# Substitutions in a nanobody directed at a hemerythrin-like protein

The target was a hemerythrin-like domain-containing protein from Pseudomonadota.

Target sequence: MTVISDFMQQDHVDIDAIAERATAAAAAGDATTMVREGAEFLKRLQRHIDQEEQLLFPAFEERTGMREGGPSVQMKMEHDDMRPILEQMHAAVAAKDAAGYQKASKALFDILVPHNQKEEQMMYPMLDDTMGADAGALLADVKALGA

Starting nanobody, numbered sequentially along the chain: EVQLVESGGGVVQPGGSLRLSCAASGFTSGAYWNYWYRQAAGIERELIASIFPSGSTNYVKSVKGRFTISRDNSENTMYLQMNSLRAEDTGLYYCAKMEVSGDGSYFNFDDDWFYWGQGTLVTVSS

Co-folded model of the target and the binder:
């Protein structure tokens, strides 16, 4: 059963597409598009992280008992590493600062690319396995968050 | 003493097959996530296949359809059947285990979440 993996992996694909448009706009000097797409990227990424930290990871930790360490704790620590960079990106969007946006986006994706790979290859399949028959109900709650 | 020992590596021509084994000893009873990783020269170790306590499996795209992970009913031995081998499959193959949960389960917080074997070398060359 791969319902959590399928949904969350597709969300990564969708978010990456927005990021690509925002970065391309910044490189082209198109501040209007960069602001629109950058704001959408940041909003979608925050919702994605909220789905993980409020619903998926707590469910994993409850089922496995792994609250002080393990894969979900590592994913949360990597989210914490991203937060200062996300603040820089918000500031760049607000200021229409294309160079600042590009610099922060590169720093973010240096963390985010390997992070997403670990989630897709390990964290999400572990969630599907640990939740078993309950994965569909959890995914319904995930989809409803911030909808 | 917890120990994982890989075997079954060797030299094979492209298109050939190998079956790797991972013998586990000293592990407590419980549910474990089981993995195969590989490492080519000059590259970081990469996950290639997983088998979960439920029996579900997962594969990275480069090996899906060619490799099959399995385990025996005692869960003391895990296997990797490798078919249609290619030159890019050359590397050192490691098995790894991570405890899912259990009564008083412990995780290592120092990046060593896995128990690792020593590896078995697979060389695919014409």
């Amino acid at each position: 059963m791969t319902v959590i993996s399928d949904f969350m992996q597709q969300d990564h694909v969708d978010i990456d597409a927005i990021a690509e448009r925002a970065t391309a706009a910044a490189a082209a000097g198109d501040a209007t598009t960069m602001v629109r797409e950058g704001a959408e990227f940041l909003k979608r990424l925050q919702r994605h992280i909220d789905q993980e930290e409020q619903l998926l990871f707590p469910a994993f930790e409850e089922r496995t008992g792994m609250r002080e360490g393990g894969p979900s704790v590592q994913m949360k620590m990597e989210h914490d590493d991203m937060r200062p960079i996300l603040e820089q990106m918000h500031a760049a969007v607000a200021a229409k600062d294309a160079a600042g946006y590009q610099k922060a986006s590169k720093a973010l994706f240096d963390i985010l690319v390997p992070h997403n790979q670990k989630e897709e290859q390990m964290m999400y399949p572990m969630l599907d396995d640990t939740m078993g028959a309950d994965a569909g109900a959890l995914l319904a709650d995930v989809k409803a968050l911030g909808a | 003493e917890v120990q994982l020992v890989e075997s079954g590596g060797g030299v094979v021509q492209p298109g050939g097959s190998l079956r790797l084994s991972c013998a586990a000893s000293g592990f407590t009873s419980g549910a474990y996530w089981n993995y195969w990783y590989r490492q080519a020269a000059g590259i970081e170790r990469e996950l290639i296949a997983s088998i979960f306590p439920s029996g579900s499996t997962n594969y990275v795209k480069s090996v899906k359809g060619r490799f099959t992970i399995s385990r025996d009913n005692s869960e003391n031995t895990m296997y990797l059947q490798m078919n249609s081998l290619r030159a890019e499959d050359t590397g050192l193959y490691y098995c790894a285990k991570m405890e899912v949960s259990g009564d008083g389960s412990y995780f290592n917080f120092d990046d060593d979440w896995f128990y690792w074997g020593q590896g078995t070398l697979v060389t695919v060359s014409s």

All structures and changes in binding described here were computed predictions, and none was checked by experiment.

1. The first variant, p.Trp33Phe/p.Pro53Leu, ranked worse than the starting nanobody, which remained the working design. In CDR1, Trp33 had rested against the target's Phe60, Met66 and Met126, whereas the smaller phenylalanine reached only Met126. Leu53 in CDR2 gained a backbone hydrogen bond to target Asp129, and Val100 in CDR3 settled against target Thr64. These gains may have been too small to offset the lost hydrophobic packing, although the two substitutions could not be judged separately.

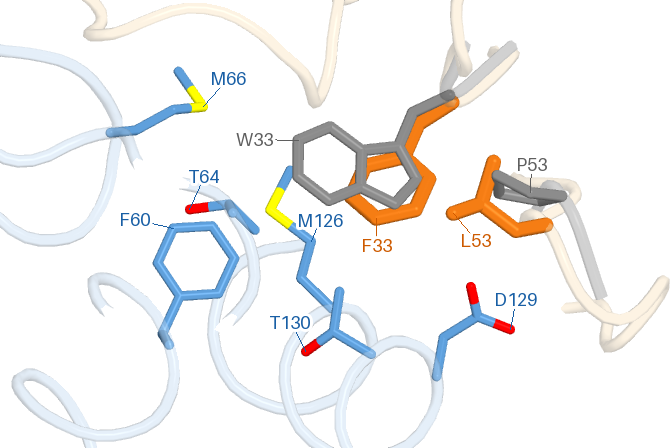
The p.Trp33Phe/p.Pro53Leu sites near target Phe60, Met66, Met126 and Asp129, with old side chains in gray, new ones in orange and target residues in blue. In every panel, a dashed line is a polar contact in that particular model; a bond that most other predictions lack is treated as absent in the text.

2. With p.Trp33Phe/p.Pro53Arg, predicted binding was greatly reduced. The nanobody could not be placed reliably on the target, leaving no new contacts to interpret. Pro53 had only grazed target Asp129, and although an arginine might be expected to pair with that carboxylate, it brought no evident benefit alongside Phe33.

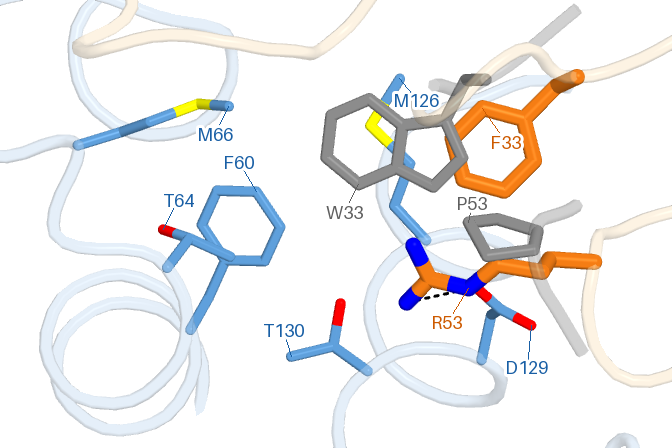
The p.Trp33Phe/p.Pro53Arg sites with target Phe60, Met66, Met126 and Asp129.

3. The CDR3 pair p.Phe107Val/p.Phe109Trp left predicted binding essentially unchanged and was not kept. Phe107 had lain against target Gly70 and Pro71, and valine made no lasting contact. Position 109 went the other way, from an unengaged phenylalanine to a tryptophan spread across target Pro71, Gln74, Met75, Lys118 and Met122. One aromatic contact may simply have been traded for another.

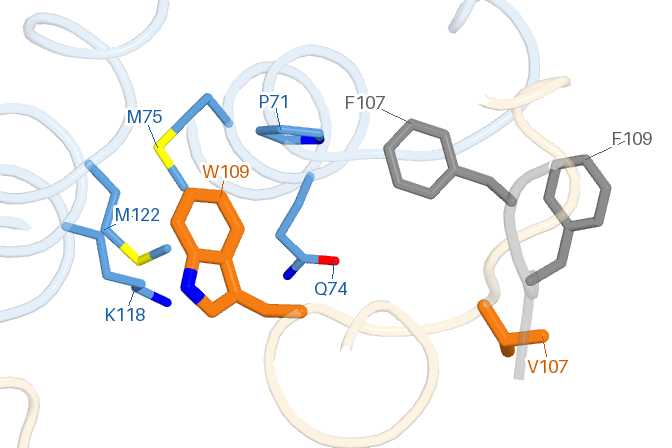
The p.Phe107Val/p.Phe109Trp sites near target Pro71, Gln74, Met75, Lys118 and Met122, with the old binder superposed on the new pose.

4. Also in CDR3, p.Ser101Thr/p.Phe109Leu ranked far worse than the working design and gave no dependable model of the complex. Ser101 had only brushed target Thr64 and Met66, and Phe109 had no regular partner, so the contacts did not explain a loss this large.

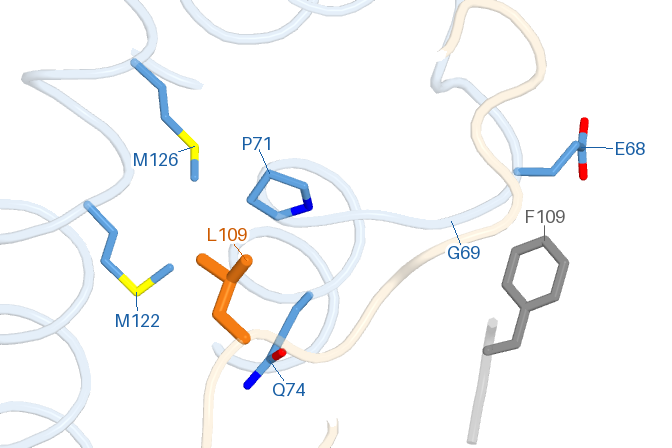
The p.Phe109Leu substitution overlaid on the earlier pose, near target Glu68, Gly69, Pro71 and Gln74.

5. Predicted binding was reduced by p.Phe109Thr/p.Trp113Asp, and the nanobody's position became uncertain. Two CDR3 aromatics had given way to small polar residues, though only Trp113 had been in steady contact, lying against target Gly70. A glycine leaves backbone exposed for a flat ring to cover, which aspartate would probably do poorly, but either substitution could have contributed.

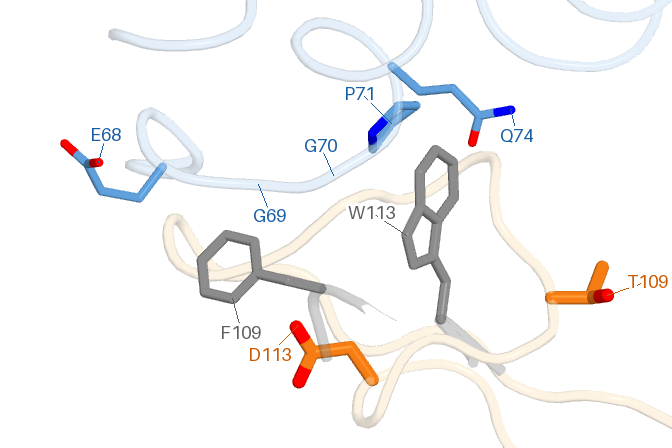
The p.Phe109Thr/p.Trp113Asp variant overlaid on the earlier pose, beside target Glu68, Gly69, Gly70, Pro71 and Gln74.

6. The variant p.Tyr35Ile/p.Pro53Asn ranked worse. Tyr35 in CDR1 had packed against target Met122, which isoleucine scarcely reached, while Asn53 stayed as marginal to target Asp129 as the proline had been. The binder's Trp33 also came away from target Phe60 and Met66. Aromatic rings pair well with methionine, and the tyrosine may also have helped to seat Trp33, though it was never changed alone.

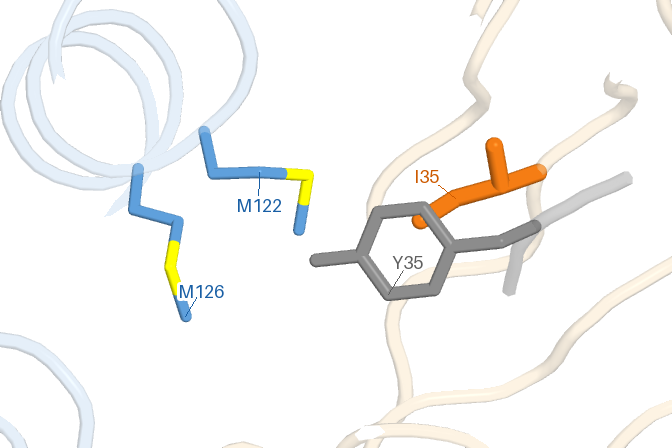
The p.Tyr35Ile site with target Met122 and Met126.

7. On its own, p.Trp113Phe ranked about level with the working design and was not adopted. The smaller ring lost the contact with target Gly70 and found no replacement. That contact apparently mattered little in this background, at least while position 113 stayed aromatic.

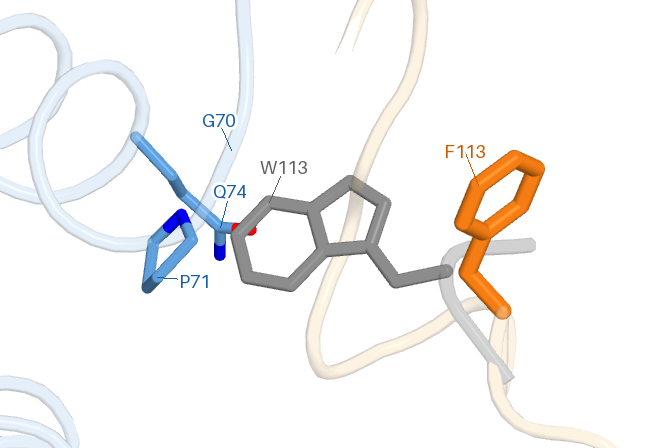
The p.Trp113Phe site with target Gly70, Pro71 and Gln74.

8. Combining p.Glu99Ser/p.Phe109Gly in CDR3 reduced predicted binding, and no convincing pose emerged. Little direct contact had been at stake, since Glu99 only skimmed target Met66 and Phe109 was unengaged. Leucine, threonine and glycine at 109 had now all appeared in poorer variants, whereas tryptophan had not. An aromatic there may support the loop's shape, but a second substitution confounded every case.

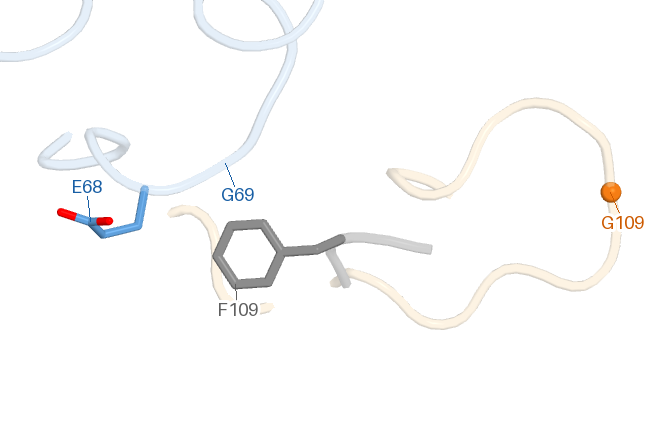
The p.Phe109Gly substitution overlaid on the earlier pose, near target Glu68 and Gly69.

9. The single substitution p.Val100Leu ranked worse. Val100 had sat at the fringe of the interface, just within reach of target Thr64, Met66 and Thr130, and the leucine variant had no well-defined placement. Such light contacts offered little explanation; perhaps the shorter, beta-branched valine better suited this part of CDR3.

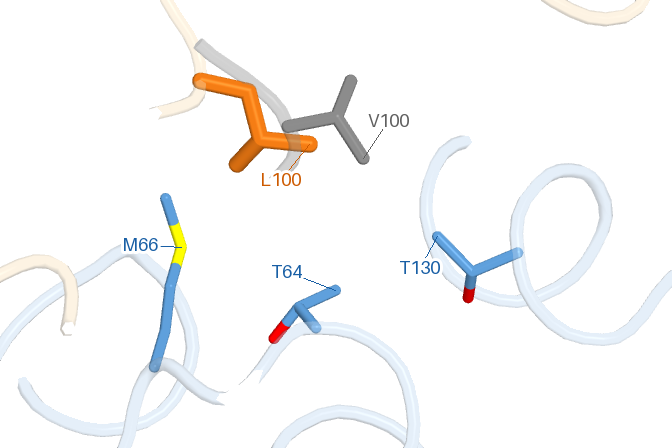
The p.Val100Leu site with target Thr64, Met66 and Thr130.

10. Predicted binding was about the same with p.Ser54Ala/p.Met98Phe, which was not carried forward. In CDR2, Ser54 had hydrogen-bonded to target Asp129. Alanine packed against that residue and bonded to it through the backbone, as did the binder's Gly55 and Ser56, so the main chain seemed able to stand in for the hydroxyl. Position 98 in CDR3 had no stable contact before or after, while Trp33 picked up target Pro71.

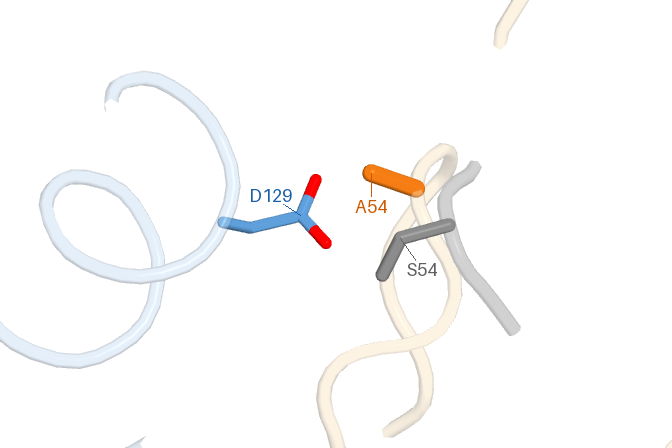
The p.Ser54Ala site with target Asp129.

11. Introducing p.Phe52Asp in CDR2 sharply reduced predicted binding. The phenyl ring had covered target Pro125, Met126 and Asp129 along a helix, and without it no credible complex was modelled. Aspartate removed hydrophobic surface and would have put a negative charge near target Asp129, and both effects probably counted against it.

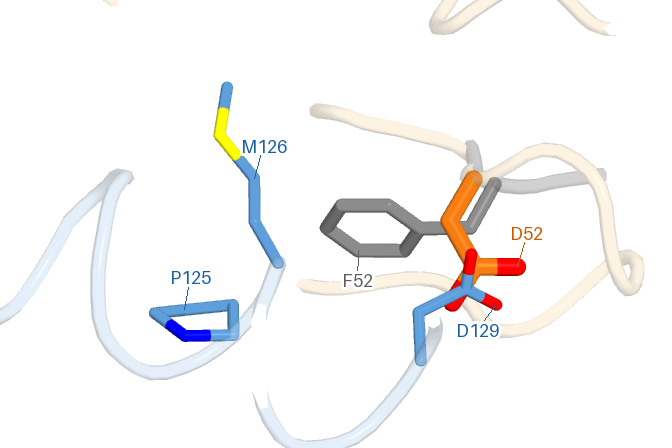
The p.Phe52Asp variant overlaid on the earlier pose, beside target Pro125, Met126 and Asp129.

12. The CDR3 pair p.Gly104Tyr/p.Asn108Pro ranked better and became the working design. Neither original residue had held a steady contact. Tyr104 now lay on the target loop at Met66, Gly69 and Gly70, while Pro108 lightly touched target Gln74 and Met77. The binder's Met98 gained target Pro71 as Phe107 left target Gly70 and Pro71. The tyrosine plausibly supplied a flat face for this glycine-rich surface, and proline may have stiffened CDR3, but the gain belonged to the pair.

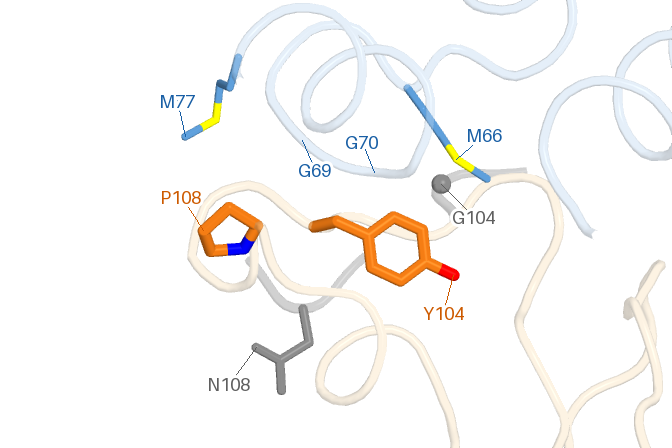
The p.Gly104Tyr/p.Asn108Pro sites near target Met66, Gly69, Gly70 and Met77, with the old binder superposed on the new pose.

13. Against this new working design, p.Ser101His/p.Trp113Val ranked worse. Ser101 had by now formed a hydrogen bond to the backbone of target Thr64, a residue that histidine merely grazed. Trp113 had extended over target Gly70, Pro71, Gln74 and Met122, and valine held none of them. Target Pro71 exchanged the binder's Met98 for Phe109, and target Met122 gained Tyr35 and framework Leu47, but this repacking apparently did not cover the losses.

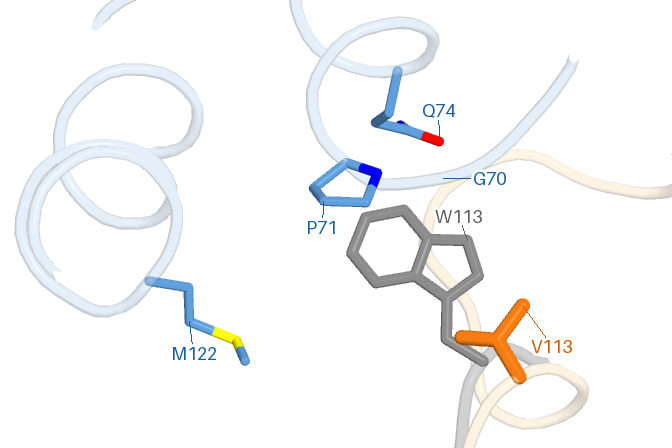
The p.Trp113Val site with target Gly70, Pro71, Gln74 and Met122.

14. With p.Tyr104Gly/p.Trp113Phe, predicted binding was reduced. Both positions disengaged from the target. Trp33 also lost its hydrogen bond to target Asp129 and its packing against Thr130, and the binder's Met98 left target Pro71. New contacts from Tyr35 to target Met122, and from Phe109 to target Lys118 and Met122, did not compensate. The neutral result for Phe113 in variant 7 pointed toward the missing tyrosine, but Trp113 had since become more involved, so both may have mattered.

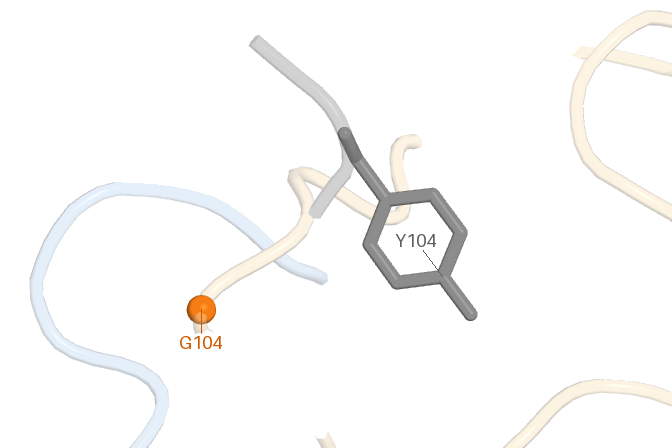
The p.Tyr104Gly site, with the old binder superposed on the new pose and no target residue near enough to draw.

15. Predicted binding was improved by p.Tyr106Gly, which joined Tyr104 and Pro108 in the working design. Tyr106 in CDR3 had made no persistent contact. Gly106 formed a main-chain hydrogen bond with the backbone of target Glu68, and Phe107 did likewise with target Gly70. Leu47 gained target Met122, although Ser54 lost its bond to target Asp129 and Tyr104 slipped off target Gly70. Glycine's small size and conformational freedom probably let the two loops meet backbone to backbone.

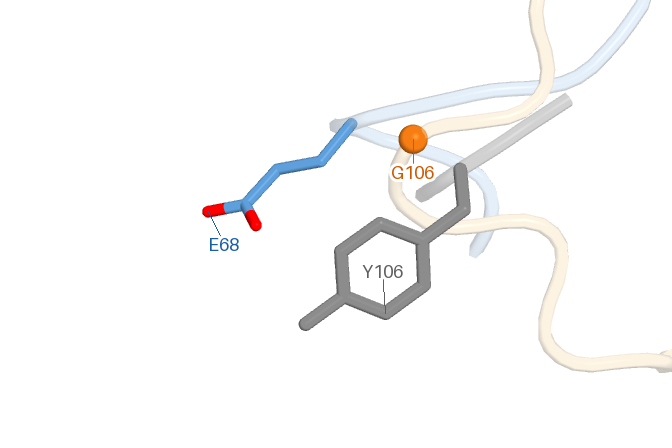
The p.Tyr106Gly site with target Glu68.

16. At the neighbouring position, p.Phe107Asp ranked far worse. The backbone bond to target Gly70 gave way to packing against target Gln74, and the nanobody shifted. Trp33 lost target Asp129 and Thr130, and Met98 lost target Met66, while Pro108 moved onto target Gly70 and Pro71 and Ser54 regained its bond to target Asp129. Although Phe107 had bonded through its main chain, its ring may have helped to shape the loop, or a new charge may have been unwelcome there.

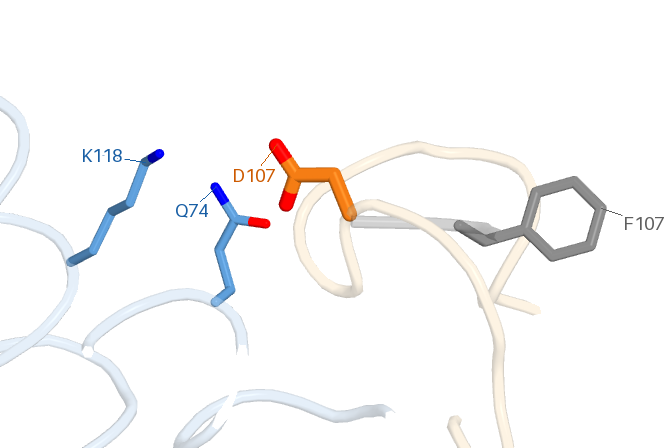
The p.Phe107Asp site near target Gln74 and Lys118, with the old binder superposed on the new pose.

17. Back in CDR1, p.Trp33Met greatly reduced predicted binding. Trp33 had packed against target Phe60, Met66, Met126 and Thr130 while hydrogen-bonding to Asp129, and with methionine the complex could not be modelled with confidence. Hydrophobicity alone seemed insufficient, as methionine has neither the broad, rigid face of an indole nor its NH donor.

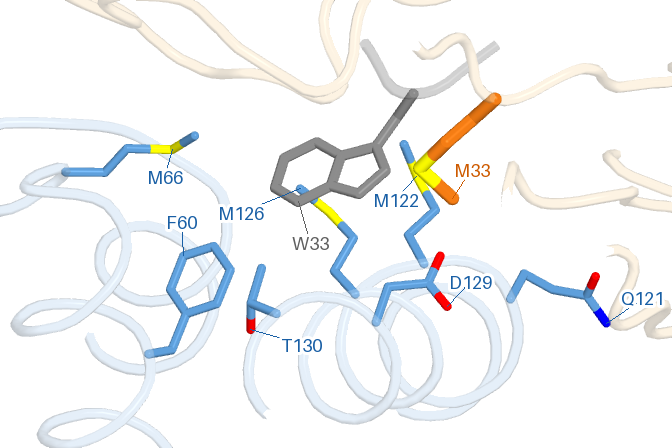
The p.Trp33Met site with target Phe60, Met66, Met126, Asp129 and Thr130.

18. The variant p.Trp33His ranked far worse than the working design. Of the tryptophan's target partners, histidine retained only Met126. Ser54 gained side-chain and backbone hydrogen bonds to target Asp129, and Asn58 in CDR2 met target Pro125, without making up the difference. Histidine offers both a ring and a donor, but was probably too small to span this hydrophobic patch.

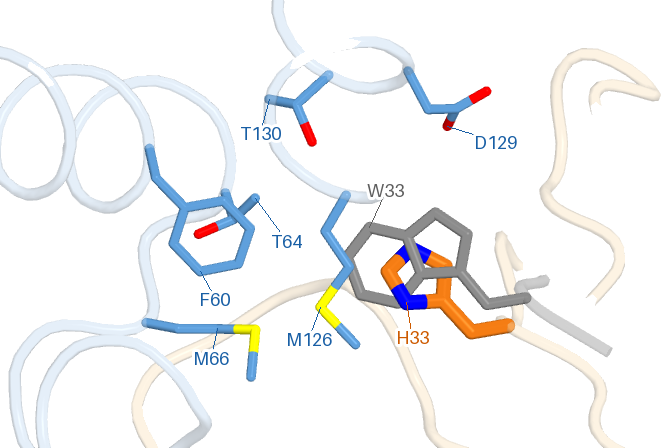
The p.Trp33His site with target Phe60, Met66, Met126, Asp129 and Thr130.

The best design overall was variant 15, carrying p.Gly104Tyr/p.Tyr106Gly/p.Asn108Pro. It ranked far better than the starting nanobody, and its interface was predicted with moderate confidence.

Final sequence: EVQLVESGGGVVQPGGSLRLSCAASGFTSGAYWNYWYRQAAGIERELIASIFPSGSTNYVKSVKGRFTISRDNSENTMYLQMNSLRAEDTGLYYCAKMEVSGDYSGFPFDDDWFYWGQGTLVTVSS

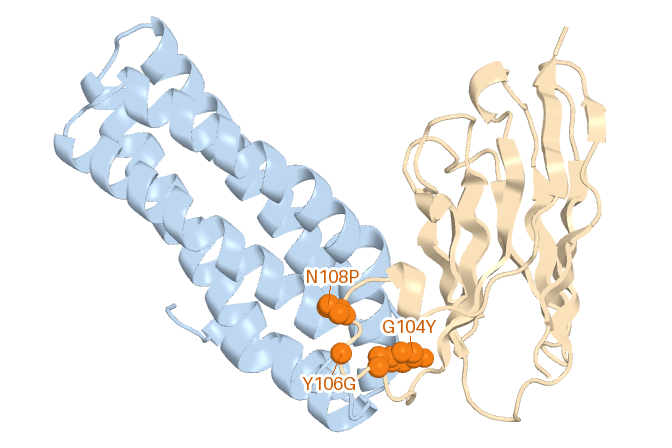
The whole final complex, with the target in pale blue, the binder in pale orange and the side chains that differ from the start as orange spheres.

Against this target, the predictions favored aromatic side chains on a methionine-rich surface. The clearest preferences were for tryptophan at binder position 33, spanning target Phe60, Met66 and Met126 while bonding to Asp129, and for phenylalanine over aspartate at 52, against target Pro125 and Met126. The binder's Tyr35, Leu47, Asn58, Val60 and Phe114 completed the interface around target Gln121 and Met122, though none was tested alone.

Along the target's stretch from Met66 to Gln74, the predictions favored a CDR3 that combined flat rings with close backbone pairing: Tyr104 together with Pro108, glycine at 106, phenylalanine at 107 and probably tryptophan at 113. They disfavored smaller residues at 33, aspartate at 52 or 107, and leucine at 100. Paired substitutions also argued, less firmly, against giving up the aromatics at 35 and 109.